The target is the bacterial UPF0235 protein CJD35_18490.

Target sequence: MARPKVSCPPRADILALVDGAGRLPVRVTPNASADAITLATADGILHVRTTATPEGGKANEAVLKLLAAALGQPVSALELLRGSTGRNKIVRVI

Starting nanobody, numbered sequentially along the chain: EVQLVESGGRLVRTGGSLRLSCAASGFNVSGYNMGWFRQAPGKEREVVAAIRHSRGRTWHADFVKGRFTISRDNAKNTVYLQMNSLKPEDTAVYYCAAILFFSEDGDIEVDYWGQGTQVTVSS

In silico complex, binder last:
């Protein structure tokens, strides 16, 4: 059984949401049935779904890994600036 | 240093029009989500309109839809609020803001606030 590919928008569409200070707002859904990244066109917010649970920073780690993979960057190039305990997060993208 | 300076607020008659300006310095408005908020005496500050940095998509609150229009001029680094068909209930201090996070379900985080400009609509 082939492992499903993580659904995500093109890298350029994700980068278009990064503001002039290098910040990327994301909305996170933890405990999802599958990992996915989608572009919420009405909001202009990147929506990240993760199978990870919300407690213990697990969702935060999963979100950074998914974003790093989508952007073709190491996880160390990303930093969680806000929302360590909330679903609305701000990630710095170098 | 970031500054947002609003101008154009004044006394106008019911049914009148007014354009507010928000001159930004210390950053480019083209790279930030920008918005207009208002606060009437004794009331909570509320979002009126927003414009997103990517593609310039706009949003307007239902209570101003069809009457107010947010826009920006990247060359002048300025955001505008065109206000038409003004009503006494539009009387408020209007604030320009650089918005960090804004969702249609009402989650808003503001990065920088302007100082405000008073709009008064006489009956």
């Amino acid at each position: 059984m082939a492992r499903p590919k993580v659904s995500c928008p093109p890298r350029a569409d994700i980068l278009a949401l990064v503001d002039g200070a290098g910040r990327l707002p994301v909305r996170v859904t933890p405990n999802a049935s599958a990992d996915a990244i989608t572009l919420a066109t009405a909001d202009g917010i990147l929506h990240v779904r993760t199978t990870a649970t919300p407690e213990g920073g697990k969702a935060n780690e999963a979100v950074l890994k998914l974003l790093a993979a989508a952007l073709g960057q190491p996880v160390s190039a990303l930093e969680l600036l806000r929302g360590s305990t909330g679903r609305n997060k701000i990630v710095r993208v170098i | 240093e970031v500054q947002l300076v609003e101008s154009g607020g004044r006394l106008v008659r019911t049914g009148g029009s007014l354009r507010l300006s928000c001159a930004a310095s210390g950053f480019n408005v083209s790279g930030y989500n920008m918005g207009w908020f208002r606060q009437a005496p004794g009331k909570e500050r509320e979002v009126v309109a927003a414009i997103r940095h990517s593609r310039g998509r706009t949003w307007h609150a239902d209570f101003v839809k069809g009457r107010f229009t947010i826009s920006r001029d990247n060359a002048k680094n300025t955001v505008y609020l065109q206000m038409n068909s003004l009503k006494p209930e539009d009387t408020a201090v209007y604030y320009c803001a650089a918005i960090l996070f804004f969702s249609e379900d009402g989650d808003i985080e503001v990065d920088y606030w302007g100082q405000g400009t008073q709009v008064t609509v006489s009956s």

Every structure and binding outcome here is a computed prediction, not a measurement.

## Trial 1: R52Y/D107E

R52Y/D107E vs. the starting design, the first template: predicted weaker. In the template, CDR2 residue R52 hydrogen-bonds to the backbone of target D43, while CDR3 residue D107 forms a salt bridge with target R27 and a hydrogen bond with target N88. The variant cannot be placed reliably, so its contacts offer no explanation.

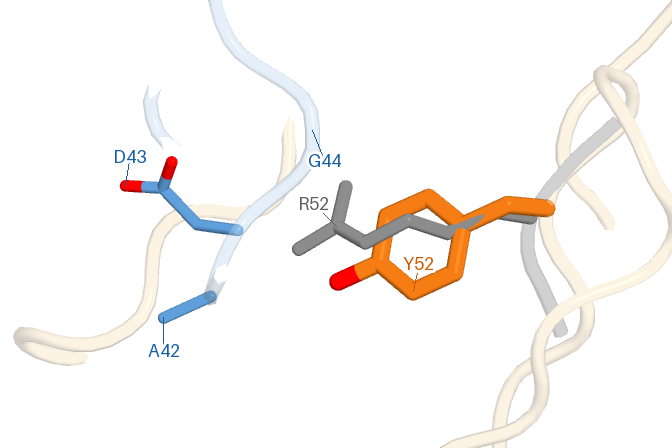
R52Y near target A42, D43 and G44, with the old side chain gray, the new one orange and target residues blue. Each close-up shows one of several predicted models, with close polar atoms joined by dashes; the discussion ignores those that don't recur across predictions.

## Trial 2: F101M/D107Q

Binding-wise, the F101M/D107Q variant is predicted to be impaired. In CDR3, the F101 ring rests against target P25, I45, N88 and I90. Methionine replaces that ring with a flexible chain, and glutamine removes the charge facing target R27. Either could matter, but the model settles on no clear bound arrangement.

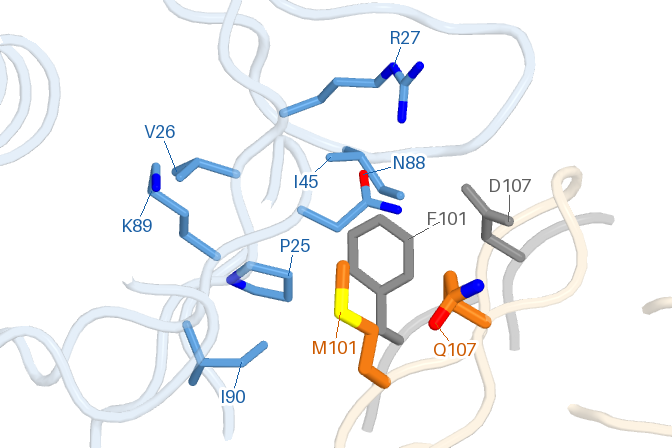
F101M/D107Q beside target P25, R27, I45, N88 and I90.

## Trial 3: L100I/F101L

L100I/F101L is predicted to be neutral for binding, and the template stays. Binder I100 keeps target R23 and I90 but loses R82, and L101 retains only target N88. Meanwhile, binder D105 gains a hydrogen bond to that asparagine and D107 packs against it, which may offset the lost ring contacts.

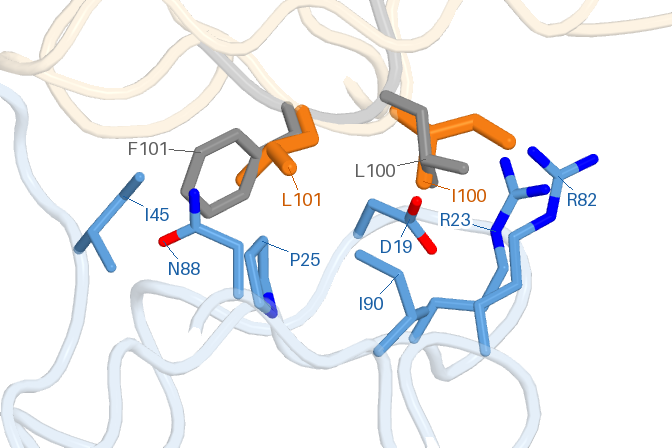
L100I/F101L among target R23, P25, I45, R82, N88 and I90.

## Trial 4: H53R/L100V

H53R/L100V vs. the template: predicted far weaker. H53 in CDR2 lies against target L17 and D19 and hydrogen-bonds to the L17 backbone. A long arginine may not fit there, and valine may fall short of the surface binder L100 covers. Without a dependable model of the complex, both ideas remain guesses.

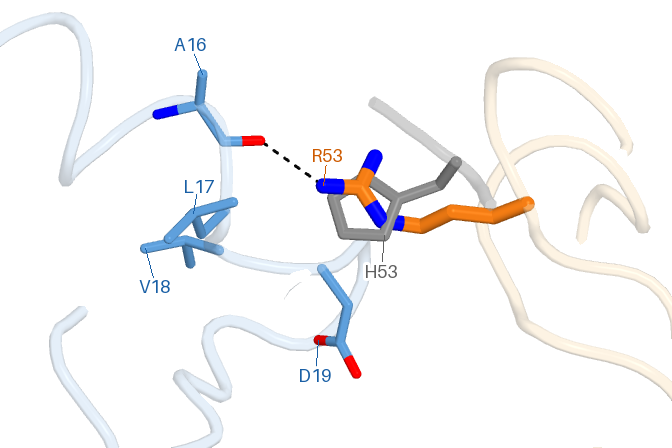
H53R next to target A16, L17, V18 and D19.

## Trial 5: Y32F/E104I

Predicted binding improves with Y32F/E104I, which becomes the template. In CDR1, Y32 contacts only target G20, whereas F32 also reaches D19 and A21. In CDR3, I104 still lies against target A42 and D43, but no longer puts a negative charge beside that aspartate. Binder S103 also gains a hydrogen bond to target R27. Closer ring packing and relief of repulsion are both plausible causes, and this trial does not separate them.

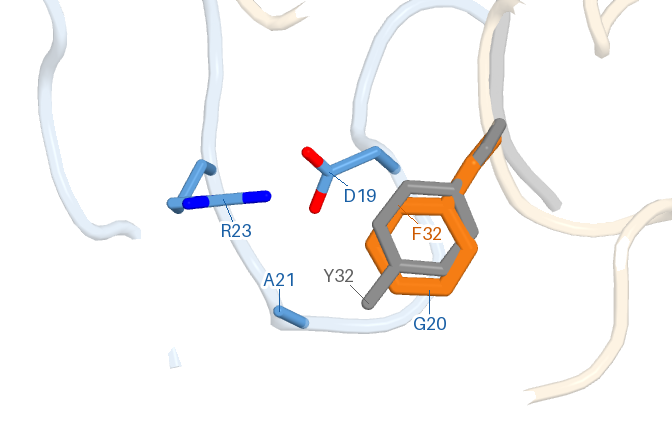
Y32F beside target D19, G20, A21 and R23.

## Trial 6: I104F/D107N

Relative to the template, I104F/D107N is expected to be detrimental to binding. F104 covers the same target residues as isoleucine, but N107 gives up the salt bridge to target R27 and only grazes N88. Packing is also lost between binder R52 and target D43, and between binder L100 and target R82. The missing charge is a reasonable suspect, as is disturbance from the larger ring.

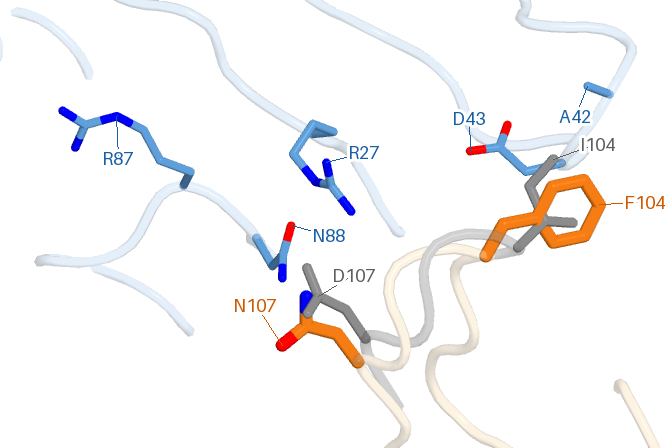
I104F/D107N with target R27, A42, D43, R87 and N88.

## Trial 7: R52I/S54V

R52I/S54V vs. the template: predicted stronger, so both CDR2 swaps carry forward. S54 hardly reaches target A16, while V54 settles against target L17. I52 loses the hydrogen bond to target D43 and makes only glancing contact, and binder I104 comes off target A42. The new hydrophobic contact may outweigh these losses, though neither swap is tested alone.

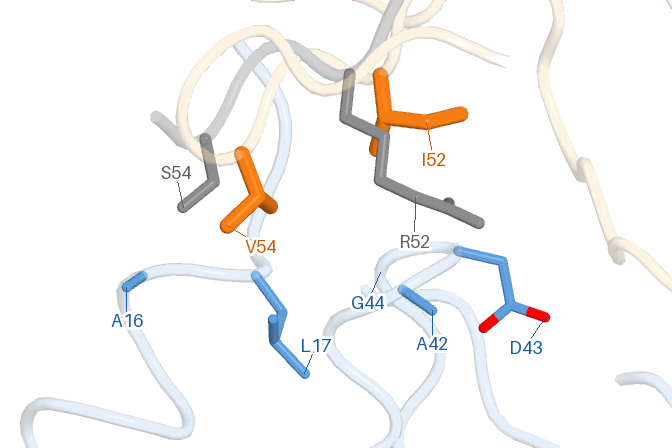
R52I/S54V near target A16, L17, A42, D43 and G44.

## Trial 8: F32W/R55Y

The F32W/R55Y variant is impaired in predicted binding. W32 leaves the target's D19, G20 and A21 loop and leans on R23 instead. Binder position 55 goes from a faint contact with target T41 to nothing lasting. The contacts suggest that tryptophan is too bulky for the spot phenylalanine occupies.

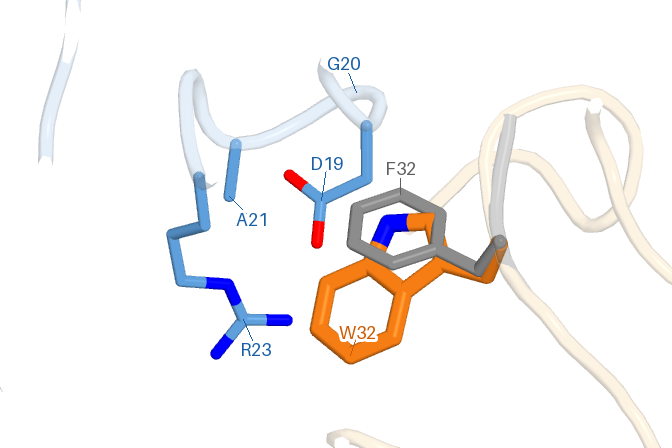
F32W with target D19, G20, A21 and R23.

## Trial 9: V54I/F102D

V54I/F102D is predicted to be highly detrimental to binding, and no reliable complex emerges. In the template, V54 sits on target L17 and F102 just brushes target D43 and I45. An aspartate near D43 could be repelled, or the lost ring could help shape CDR3, but the extra bulk at 54 cannot be ruled out.

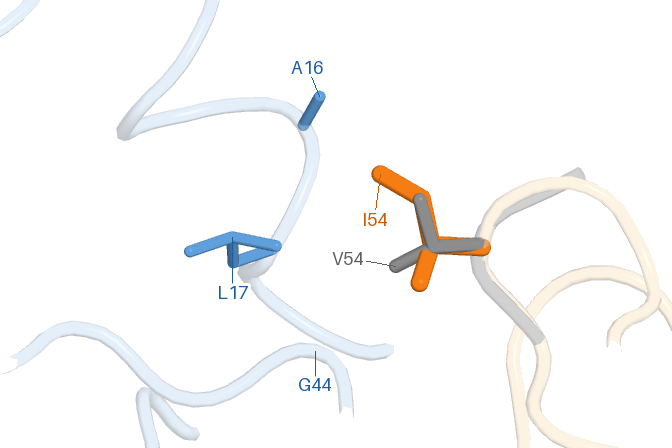
V54I near target A16, L17 and G44.

## Trial 10: R57N/L100I

R57N/L100I vs. the template: equivalent by prediction, and not kept. N57 in CDR2 turns a marginal contact into a hydrogen bond with the backbone of target T41, without evident gain. I100 meets target R23, R82 and I90 just as leucine does. Together with trial 3, this suggests that either isomer serves.

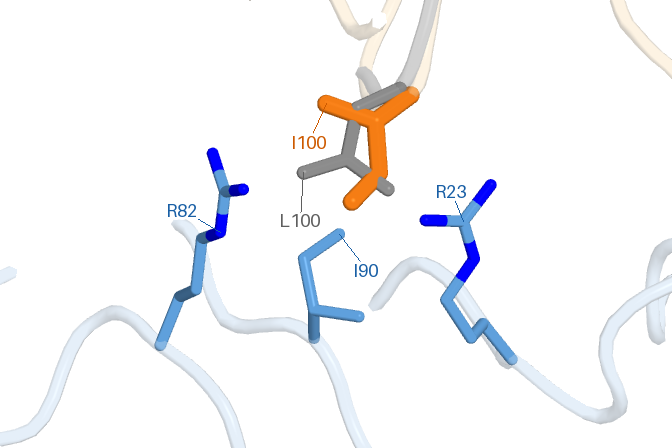
L100I against target R23, R82 and I90.

## Trial 11: I104L/D105G

Binding-wise, I104L/D105G is modelled as impaired. L104 keeps the current template's backbone hydrogen bond to target D43 and adds contact with A42. G105, however, forfeits salt bridges to target R27 and R87, and binder D107 loses R87 too. Reduced charge pairing seems the likelier cause.

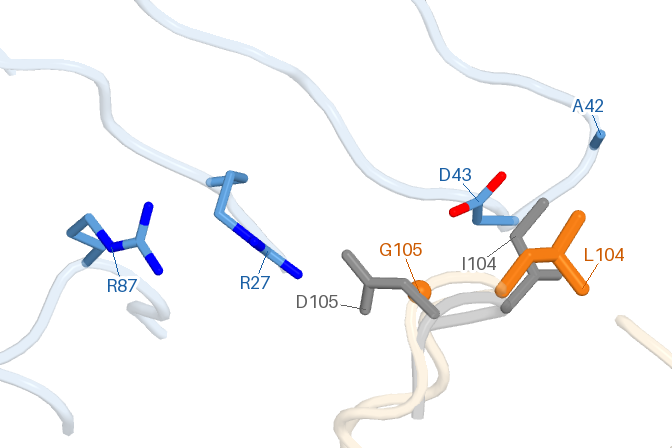
I104L/D105G beside target R27, A42, D43 and R87.

## Trial 12: R55G/I104T

R55G/I104T is expected to be neutral for binding and is not adopted. G55 drops an already faint contact with target T41. T104 loses the backbone hydrogen bond and most of the packing with target D43. That this costs so little suggests position 104 need not be strongly hydrophobic.

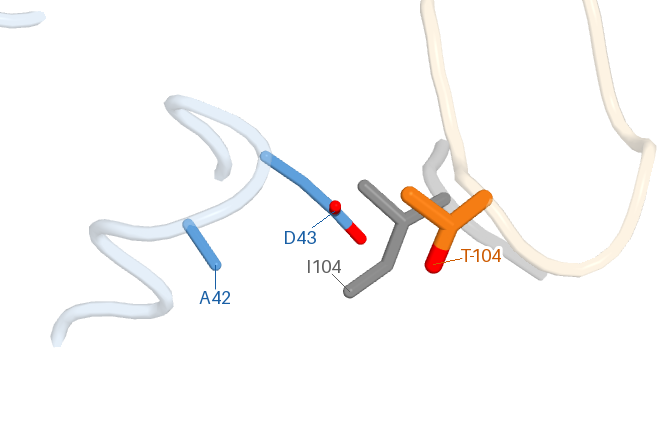
I104T next to target A42 and D43.

## Trial 13: V54K/F101N

V54K/F101N vs. the template: predicted much weaker. Lysine brings a charge to where valine meets target L17, and asparagine puts a small polar group where the ring covers target P25, I45 and I90. Both are plausibly poor matches for nonpolar surfaces, although the variant's placement is too uncertain to confirm this.

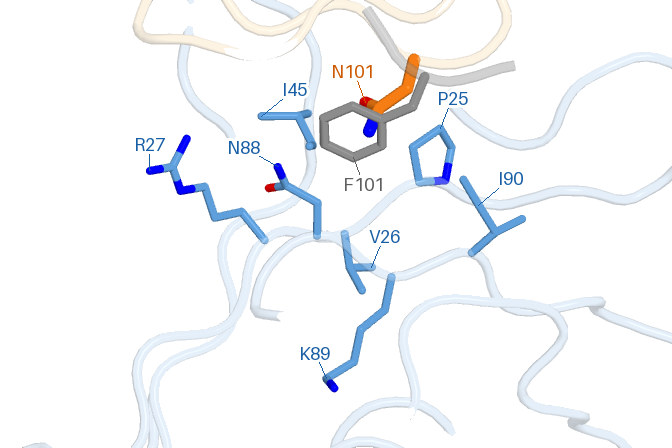
F101N among target P25, I45, N88 and I90.

## Trial 14: V54T/D107A

Computed binding is impaired for V54T/D107A. Threonine, shaped much like valine, stays on target L17 and adds a hydrogen bond to the A16 backbone. A107 can form neither the salt bridges to target R27 and R87 nor the hydrogen bond to N88, which probably accounts for the decline.

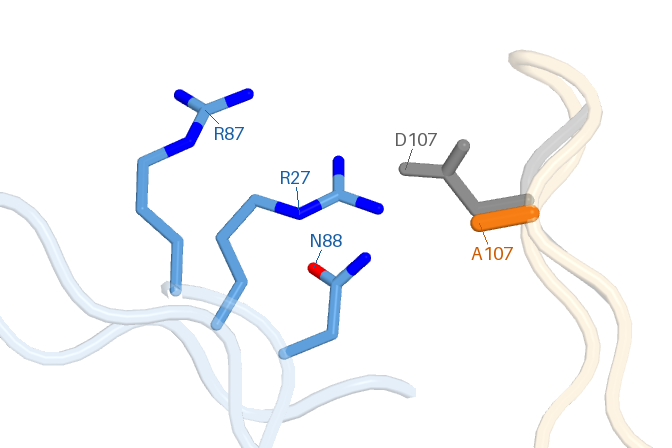
D107A facing target R27, R87 and N88.

## Trial 15: F32L/S103K

Relative to the template, F32L/S103K is predicted to harm binding severely. Leucine removes the flat ring lying along target D19, G20 and A21. Lysine replaces a small hydrogen-bond partner of target R27 with a long, like-charged chain. Lost packing or repulsion could be responsible, but there is no trustworthy structure to decide.

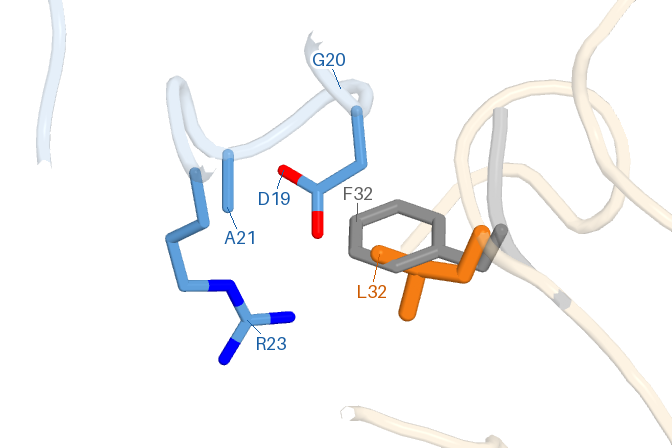
F32L near target D19, G20, A21 and R23.

## Trial 16: G31A/D105N

G31A/D105N vs. the template: predicted weaker. A31 in CDR1 preserves the main-chain hydrogen bond with target G20. N105 lets go of target R27 and R87, and binder D107 loses its hydrogen bond to target N88, while binder I104 regains target A42. Since asparagine is about the size of aspartate, the result points toward charge at 105.

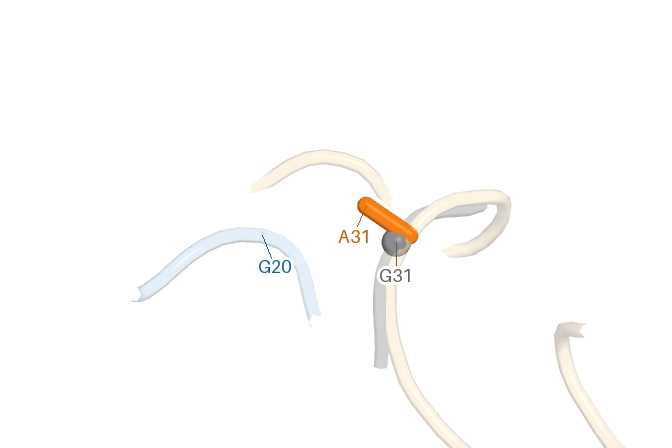
G31A beside target G20.

## Trial 17: V54I/D105S

Binding-wise, V54I/D105S is predicted to be greatly impaired. I54 contacts target A16 as well as L17, whereas S105 loses the salt bridges and only skims target R27. The missing charge fits trials 11 and 16, but the contacts do not explain the larger drop. Both variants containing V54I fare very poorly, so it may contribute.

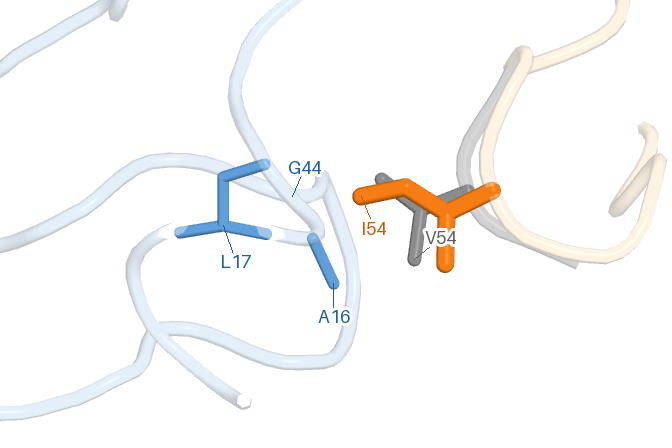
V54I with target A16, L17 and G44.

## Trial 18: F101V/D107G

F101V/D107G is expected to be strongly detrimental to binding. V101 reaches only target P25, and G107 holds no stable contact. Elsewhere, binder L100 leaves target R82, binder S103 switches from target R27 to D43, and binder I104 loses its backbone hydrogen bond. Shrinking both side chains appears to unsettle much of CDR3.

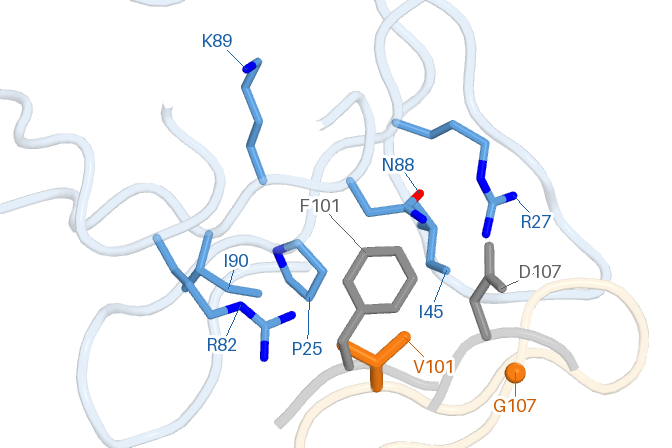
F101V/D107G among target P25, R27, I45, R82, N88 and I90.

## Trial 19: I104E/D111A

I104E/D111A vs. the template: predicted far weaker. E104 returns a negative charge to the vicinity of target D43 and loses the packing and hydrogen bond there. A111, near the end of CDR3, gives up the salt bridge to target R23. Added repulsion and lost attraction may both count.

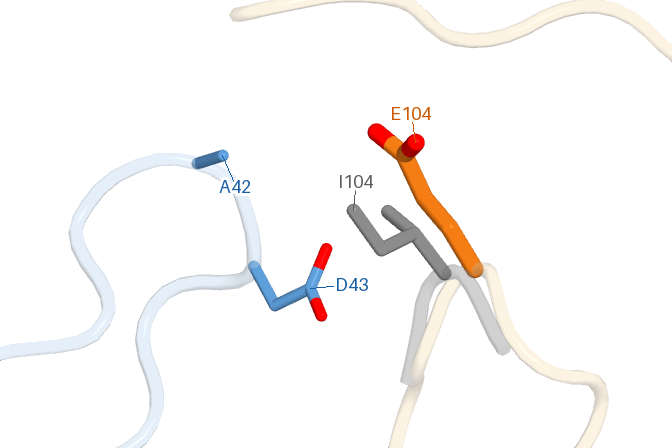
I104E beside target A42 and D43.

## The best design

The template from trial 7 is the best overall. It carries Y32F/R52I/S54V/E104I and is predicted to bind far better than the start, with moderate confidence in the modelled interface.

Final sequence: EVQLVESGGRLVRTGGSLRLSCAASGFNVSGFNMGWFRQAPGKEREVVAAIIHVRGRTWHADFVKGRFTISRDNAKNTVYLQMNSLKPEDTAVYYCAAILFFSIDGDIEVDYWGQGTQVTVSS

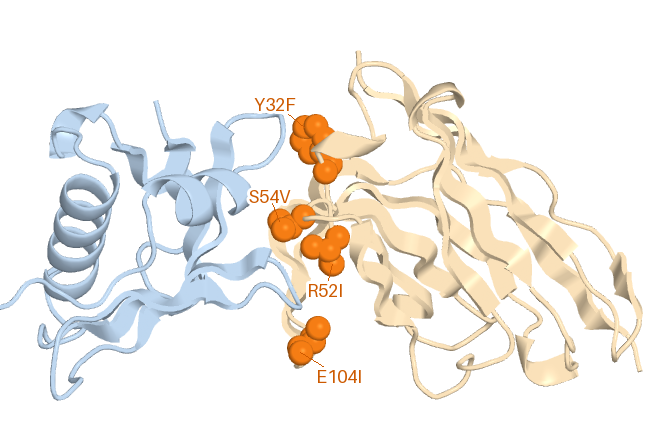
The whole final complex, with the target pale blue, the binder pale orange and side chains that differ from the start as orange spheres.

## What the target wants

The predictions favor a CDR3 that offers acids to the target's arginines: D105 and D107 for target R27 and R87, E109 for target R82, and D111 for target R23. Every variant replacing D105 or D107 ranks lower, while E109 is untested. Position 104 is the exception. It faces target D43 and does best uncharged, as isoleucine or threonine. Next to it, a small polar S103 suits target R27.

For packing, the models favor leucine or isoleucine at binder position 100 and phenylalanine at 101, where leucine is tolerated in the one pairing tried. Along target L17 to A21, they favor binder F32, H53 and a compact V54, with a backbone hydrogen bond from position 31. Binder positions 52, 55 and 57 make little contact in the final model.

The predictions argue against acids near target D43, positive charges at binder positions 53, 54 and 103, small or polar residues at 101, tryptophan or leucine at 32, and isoleucine at 54. Because all swaps come in pairs, each single-position preference remains an inference.